# Tuning a nanobody against a pithovirus cupin domain

The target is a cupin domain protein from pithoviruses: MDTTDLVLDLNQSALRNEAYRHAIITTSKTQLVLMTLKLAEDIGKEIHQEDQFIYIVQGKGTAKLWLKTKNGKEIENTYNIYPGISITIPSGTWHNIINSGDIKMKLYTIYSPPEHDEDTYQETKPG

The starting binder is a 121-residue nanobody: QVQLQESGGGVVGPGGSLRLACAFSGRTSSILIMAWFRQTPGEERDFVAAIALSSGGTSYGDFVEGRFTITRDNAKNTVNLQMNFLKPEDTADYYCAALAYDPRGSVRYYWGQGTQVTVSS

Here is the predicted structure of the unmutated complex.
């Protein structure tokens, strides 16, 4: 069992990560997760009740957010993402992150409250 | 828009080799990445390999373990998947995919029809 390091170099942790998803810090209200996407890989269109923050450390790609209009219709919004970009995803927002670049994408994400089991380690994308 | 045609699938014994090809046509300037995925019945598609058309950068699924190589033939608008040391577990439908801009400027996956690879034990 590894001791969780509450103070860490997050950018270097994300760069060294080779797993698709690795939860590295989980508290009662916050979860920090590292992700690596291979070329053409995406997280997949998903929705959840946790707020999510995503920060791109390496690589470039496409973020998609489906946002409701005043009529309640969800409209796809597409954004170019690259190192230094953050994406804030409010609760109940459909979203996807796609590595549309030419190297592996390295990112970290914060869920509030925690979304995944605290010991989550997925070497490859499930399914 | 983007049209993909796979070829090269077939039946081979364990330890054998196959070379898959994917011809891409149509709006080919919109393509960012060419890729191969595979699927067995009742399962979702697994990532096999990808090549970025601008740089030639490649990526492979972990199960590949150095056995497969993706390459691009610029003159023929094709990508190839050389598959060596095939195992029964590699039996699947293999799909060519393109990650490309659609006419609205959104990035989307385009899929071929698939080619069957069977590795008989």
């Amino acid at each position: 069992m590894d001791t969780t390091d509450l103070v860490l170099d997050l950018n270097q942790s994300a760069l060294r990560n080779e797993a698709y998803r690795h939860a590295i810090i989980t508290t009662s209200k916050t979860q920090l997760v590292l992700m690596t996407l291979k070329l053409a890989e995406d997280i997949g269109k998903e929705i959840h009740q946790e707020d999510q923050f995503i920060y791109i450390v390496q690589g470039k790609g496409t973020a998609k957010l489906w946002l409701k209009t005043k009529n309640g219709k969800e409209i796809e919004n597409t954004y170019n993402i690259y190192p230094g970009i953050s994406i804030t995803i409010p609760s109940g927002t459909w979203h996807n992150i796609i590595n549309s670049g030419d190297i592996k994408m390295k990112l970290y994400t914060i869920y509030s409250p925690p979304e995944h089991d605290e010991d989550t380690y997925q070497e490859t994308k499930p399914g | 828009q983007v049209q993909l045609q796979e070829s090269g699938g077939g039946v081979v014994g364990p330890g054998g080799s196959l070379r898959l090809a994917c011809a891409f046509s149509g709006r080919t300037s919109s393509i960012l990445i060419m890729a191969w995925f595979r699927q067995t019945p009742g399962e979702e598609r697994d990532f096999v390999a990808a090549i970025a058309l601008s740089s030639g950068g490649t990526s492979y699924g972990d199960f590949v373990e150095g056995r497969f190589t993706i390459t691009r033939d610029n003159a023929k608008n094709t990508v190839n998947l050389q598959m060596n040391f095939l195992k029964p577990e590699d039996t699947a439908d293999y799909y060519c995919a393109a990650l490309a801009y659609d006419p609205r400027g959104s990035v989307r996956y385009y899929w071929g029809q698939g080619t069957q690879v069977t590795v008989s034990s």

The site has two neighboring parts. Target loops carrying K38 to D42 and S100 to K104 meet the nanobody's CDR loops and some of its framework, while target strands carrying T62, K64, E76, T78 and I98 face CDR3. Numbering is sequential along each chain, not by an antibody scheme.

None of these binders has been made or tested, so every structure and binding effect here is a prediction. Each mutant builds on the best design so far and is compared with it.

## CDR3 along the strands

We begin with V to S at position 107 in CDR3. The valine rests against the target's T62, and its backbone hydrogen-bonds to K64. Computed against the starting design, the change is strongly negative for binding. No reliable pose emerges. Serine has the same backbone, so the likely loss is valine's nonpolar packing.

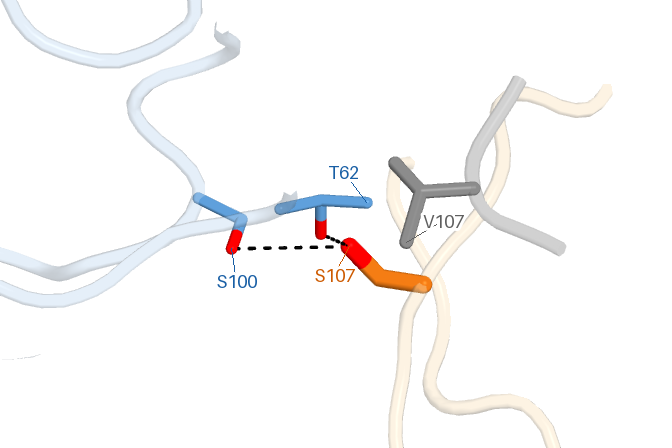
V to S at position 107 near target T62 and S100, with the old side chain gray, the new one orange and the target blue. Only one of the repeated predictions is pictured each time, with dashes for its possible hydrogen bonds; only those that persist from model to model count as bonds in the text.

Next door is R to E at position 108, where the arginine only grazes the target's K64. The mutation boosts predicted affinity and is carried forward. E108 forms a salt bridge with K64, which probably outweighs having the target's acidic E76 nearby. The binder's R104 also pairs with E76, and its Y109 settles against I98.

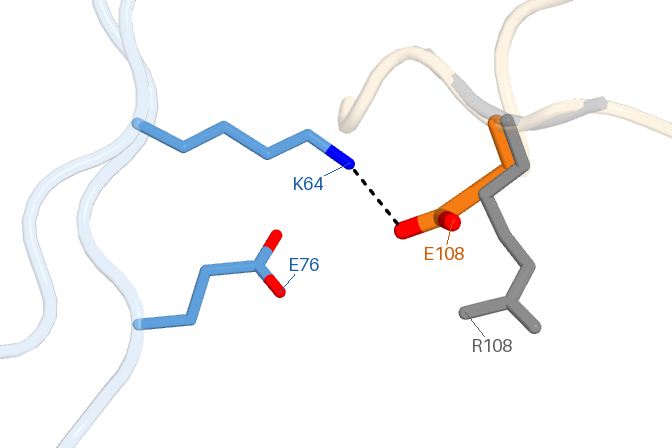
R to E at position 108, with target K64 and E76.

## CDR2 around L39 and D102

In CDR2, A to L at position 52 replaces an alanine lying against the target's D102. What this does to modelled binding is weaken it. Leucine reaches L39 as well as D102, but the binder's S55 loses its hydrogen bond and packing with D102. Nonpolar bulk seems to displace a useful polar contact.

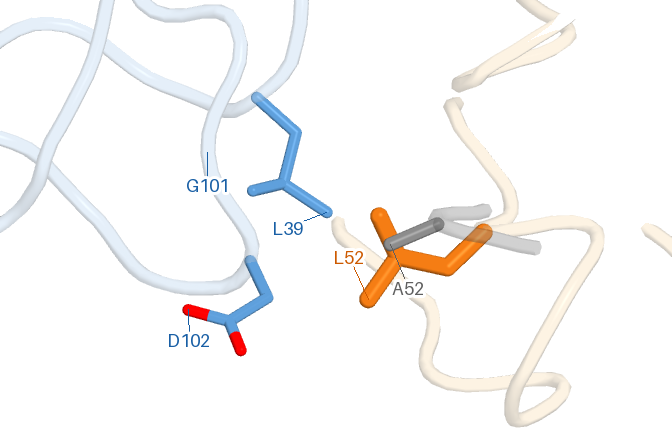
A to L at position 52, with target L39, G101 and D102.

A to M at position 50 changes an alanine that sits against the target's L39. The predicted direction for binding is sharply downward. The mutant has no dependable pose, suggesting too little room for a long side chain.

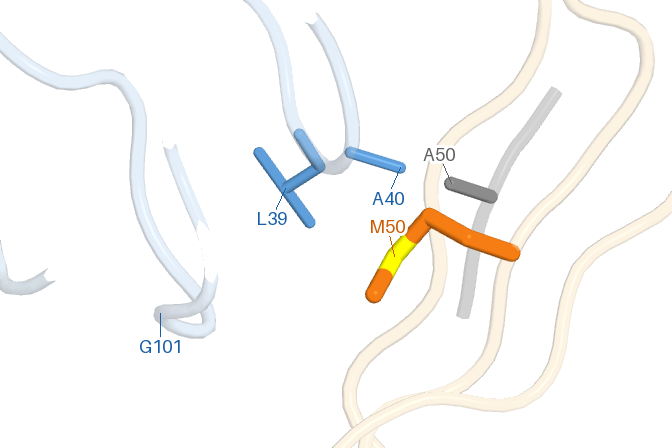
A to M at position 50, with target L39, A40 and G101.

## From the CDR3 edge to CDR2

Y to T at position 101 swaps a CDR3 tyrosine that just brushes the target's N80. Taken on its own, it appears binding-neutral in the prediction and is not kept. Threonine makes no lasting target contact. The binder's R104 and Y109 lose their contacts with E76 and I98, so neither contact looks essential.

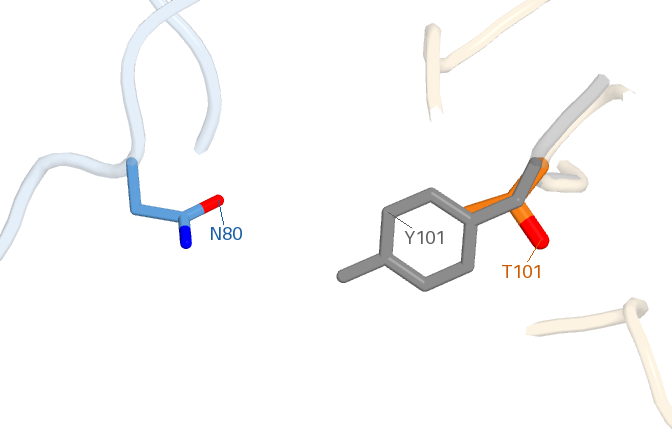
Y to T at position 101, with target N80.

G to S at position 57 adds a side chain where CDR2 skims the target's L39 and D102. This binder is predicted to perform like the best design so far, and the glycine stays. Serine packs against D102 and hydrogen-bonds to its backbone. Elsewhere, the binder's L99 gains contact with A40 and its R104 loses the bridge to E76, so the changes may cancel.

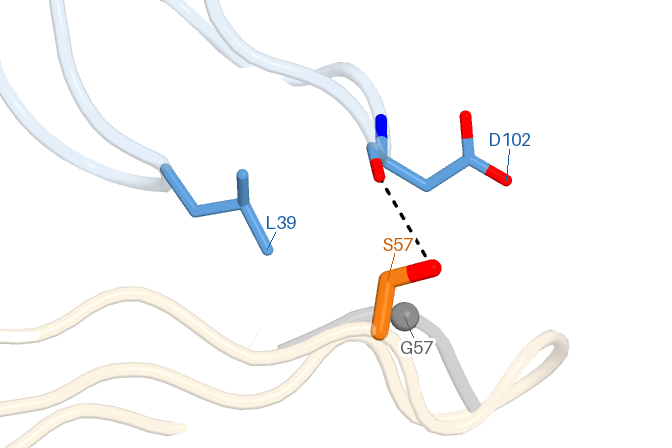
G to S at position 57, with target L39 and D102.

## Around A40, I98 and K64

One mutant combines S to N at position 55, L to R at position 99 and Y to F at position 109. S55 hydrogen-bonds to the target's D102, and L99 lies against I98 and S100. Y109 hydrogen-bonds to the backbone of A40 and packs against A40, D42 and I98. The computed result is strongly negative for binding. No convincing pose remains. A charge in place of leucine or the missing tyrosine hydroxyl could be responsible, but the three mutations cannot be separated.

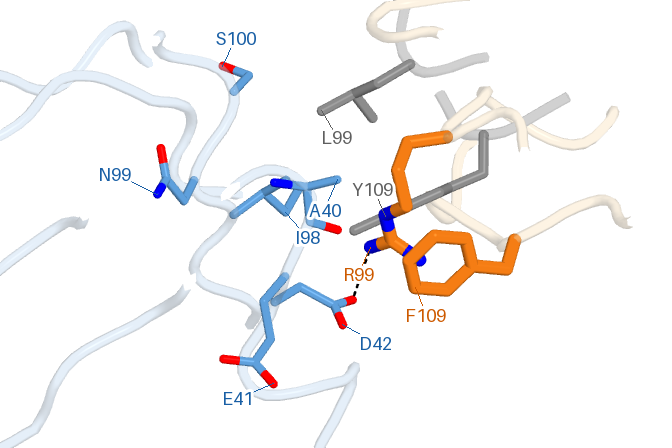
L to R at position 99 and Y to F at position 109, with target A40 to D42 and I98 to S100.

Y to K at position 109 changes that tyrosine alone, with its contacts to A40, D42 and I98. The mutation compromises predicted affinity. Lysine hardly reaches A40 and forms no salt bridge with D42. A flexible chain is probably a poor substitute for a ring that both packs and positions a hydrogen bond.

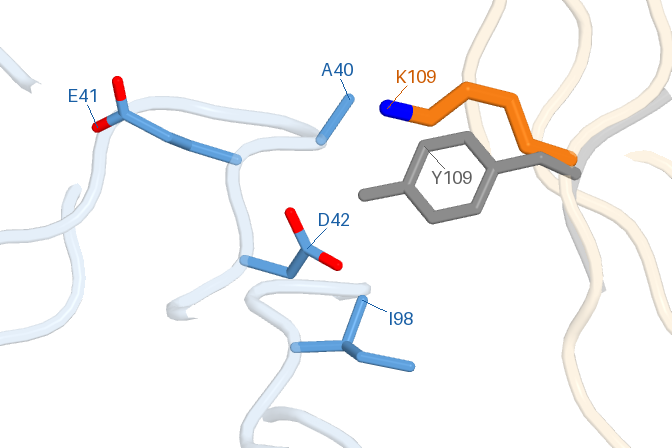
Y to K at position 109, with target A40, E41, D42 and I98.

E to L at position 108 replaces the glutamate paired with the target's K64. The expected effect is to weaken binding greatly. Leucine makes only glancing contact with K64, and the binder's R104 lets go of E76. This charged patch appears to need a polar partner.

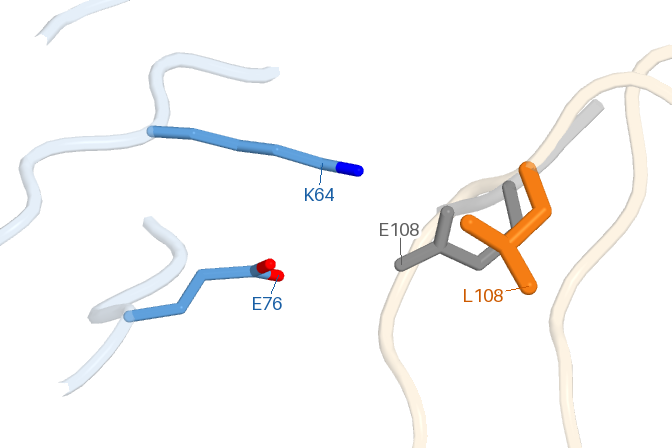
E to L at position 108, with target K64 and E76.

Y to I at position 109 again replaces the ring spanning the target's A40, D42 and I98. Predicted binding heads steeply downward. Isoleucine holds no steady contact with the target, so being hydrophobic seems insufficient without tyrosine's reach and hydroxyl.

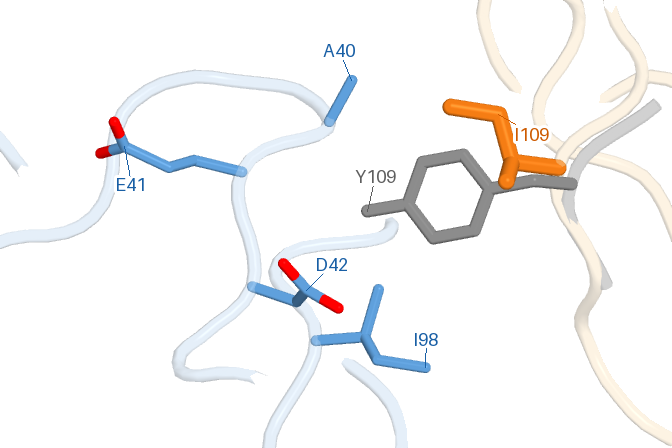
Y to I at position 109, with target A40, E41, D42 and I98.

## CDR1 and the two target lysines K104 and K64

M to V at position 34 alters a CDR1 residue with no regular target contact. By itself, it appears neutral for computed binding and is left behind. Valine also stays clear of the target, which probably explains the indifference.

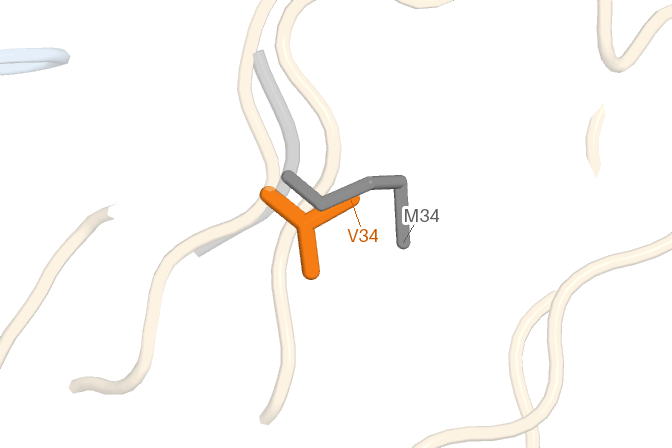
M to V at position 34, with no target residue near enough to draw.

S to Y at position 59 replaces a CDR2 serine resting on the target's L39. The binder is predicted to underperform the best design so far by a wide margin. Yet tyrosine touches the target's L39, I103 and K104 and hydrogen-bonds to the K104 backbone. The binder's R104 loses its bridge to E76, but that has also happened at no cost, so the contacts do not explain the drop.

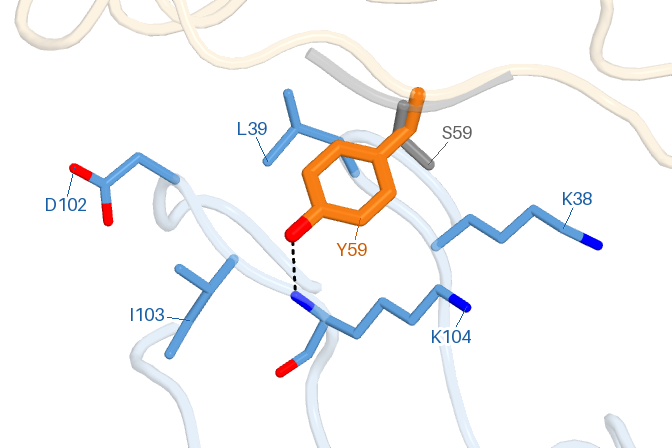
S to Y at position 59, with target K38, L39, D102, I103 and K104.

E to N at position 108 takes the charge off the residue bridging to the target's K64. Computed against the best design so far, the outcome is flat, and glutamate stays. Asparagine hydrogen-bonds to K64 and brings no negative charge near E76. Alongside arginine and leucine, this suggests that what counts is accepting a hydrogen bond from the lysine, with or without a charge.

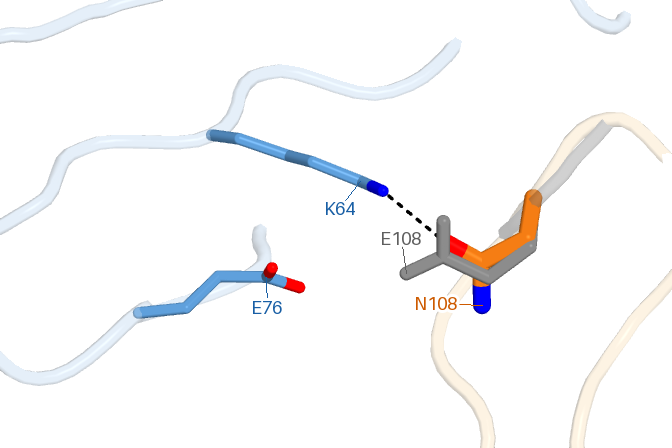
E to N at position 108, with target K64 and E76.

## The target loops and their surroundings

Three CDR2 mutations come together: A to N at position 52, S to R at position 55 and S to D at position 59. A52 and S55 both lie against the target's D102, S55 with a hydrogen bond, while S59 touches L39. The combination raises predicted affinity, and all three are carried forward.

N52 hydrogen-bonds to the backbone of the target's G101, and R55 forms a salt bridge with D102. D59 bridges to the target's K104, hydrogen-bonds to the L39 backbone and packs against K38. Matching the loops' charges and exposed backbone probably helps, though no single mutation can take the credit.

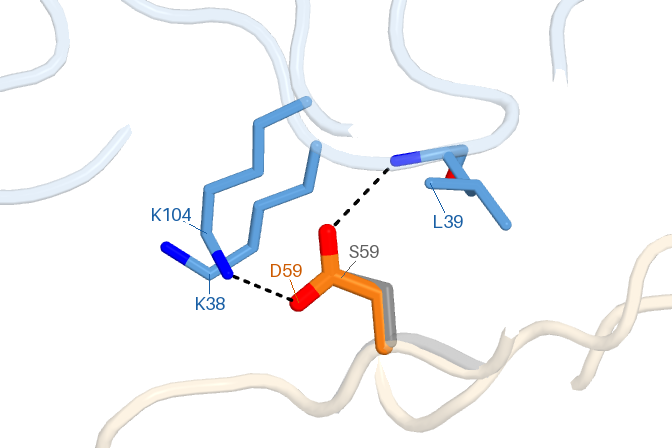
S to D at position 59, with target K38, L39 and K104.

S to D at position 29 puts a charge on a CDR1 residue that has no stable target contact. It leaves modelled binding about as it is and is not retained. The aspartate finds no partner on the target either.

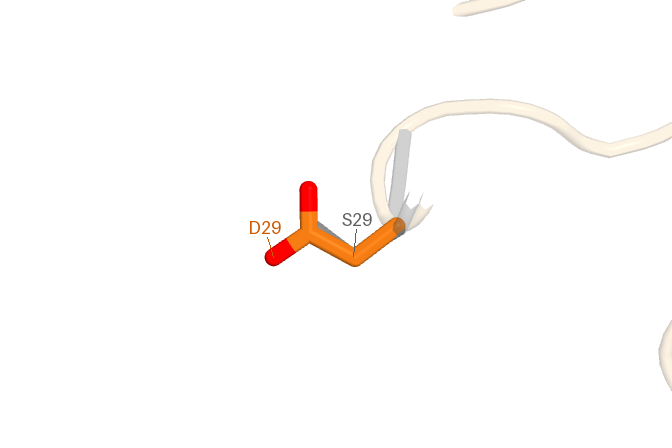
S to D at position 29, with no target residue within drawing range.

L to E at position 99 replaces the CDR3 leucine nestled against the target's I98 and S100. The predicted trend for binding is far downward. No trustworthy pose is found, plausibly because a charge is costly to bury where leucine packed.

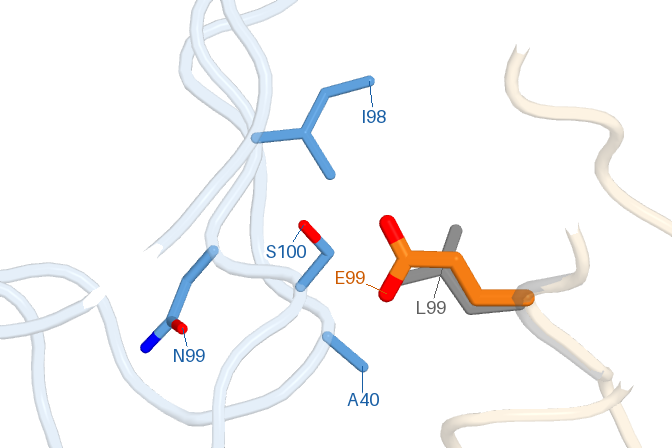
L to E at position 99, laid onto the earlier design's pose, with target A40, I98, N99 and S100.

G to T at position 57 revisits the glycine that lightly touches the target's L39 and D102. Taken on its own, it appears to favor binding in the model and joins the best design so far. Threonine hydrogen-bonds to the D102 backbone. Serine made that bond without a gain, so the bond alone is no explanation. Threonine's branch may steady the loop, or the remodelled CDR2 around it may matter.

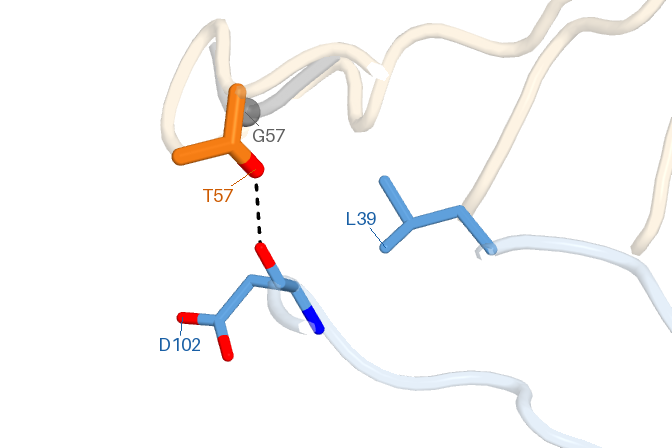
G to T at position 57, with target L39 and D102.

Another mutant combines L to V at position 32, A to S at position 50 and D to Y at position 59. L32 grazes the target's S100, A50 rests on L39, and D59 bonds to K104 and the L39 backbone. This binder is expected to fall far short of the best design so far. It has no credible pose. Tyrosine at 59 also fared badly alone, making it a suspect, but the other two mutations may contribute.

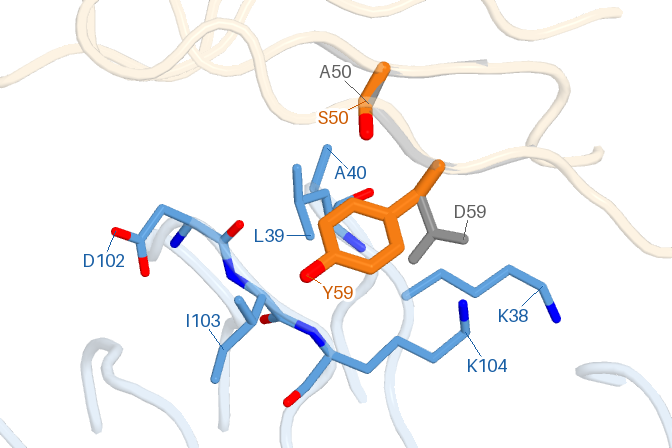
D to Y at position 59 and A to S at position 50, laid onto the earlier design's pose, with target K38 to A40 and D102 to K104.

## The interface as a whole

The best design overall carries N52, R55, T57, D59 and E108. It is predicted to bind far better than the starting design, with a confidently modelled interface.

Its sequence is: QVQLQESGGGVVGPGGSLRLACAFSGRTSSILIMAWFRQTPGEERDFVAAINLSRGTTDYGDFVEGRFTITRDNAKNTVNLQMNFLKPEDTADYYCAALAYDPRGSVEYYWGQGTQVTVSS

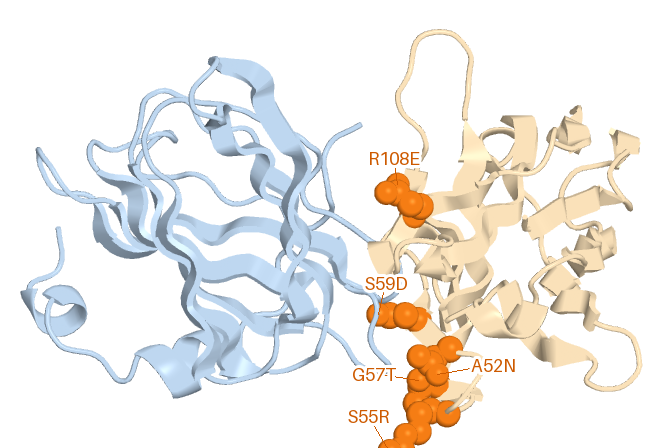
The final complex, with the target pale blue, the binder pale orange and the side chains that differ from the start as orange spheres.

The predictions favor a binder that keeps its close packing: a small alanine at 50 against the target's L39, leucine at 99 near S100, and valine at 107 against T62. Position 109 does best with tyrosine, which both packs and hydrogen-bonds to the target's A40 backbone.

Around those anchors, they favor polar side chains matched to the target. Position 108 suits glutamate or asparagine facing K64. In CDR2, N52, R55 and D59 work as a set against G101, D102 and K104, with T57 reaching the D102 backbone. The changes tried at binder positions 29, 34 and 101 make little difference.

The models argue against nonpolar bulk at 50 or 52, tyrosine at 59, a charge at 99, serine at 107, leucine or arginine at 108, and lysine or isoleucine at 109. On this surface, predicted binding seems to depend more on the right chemistry in each spot than on adding contacts.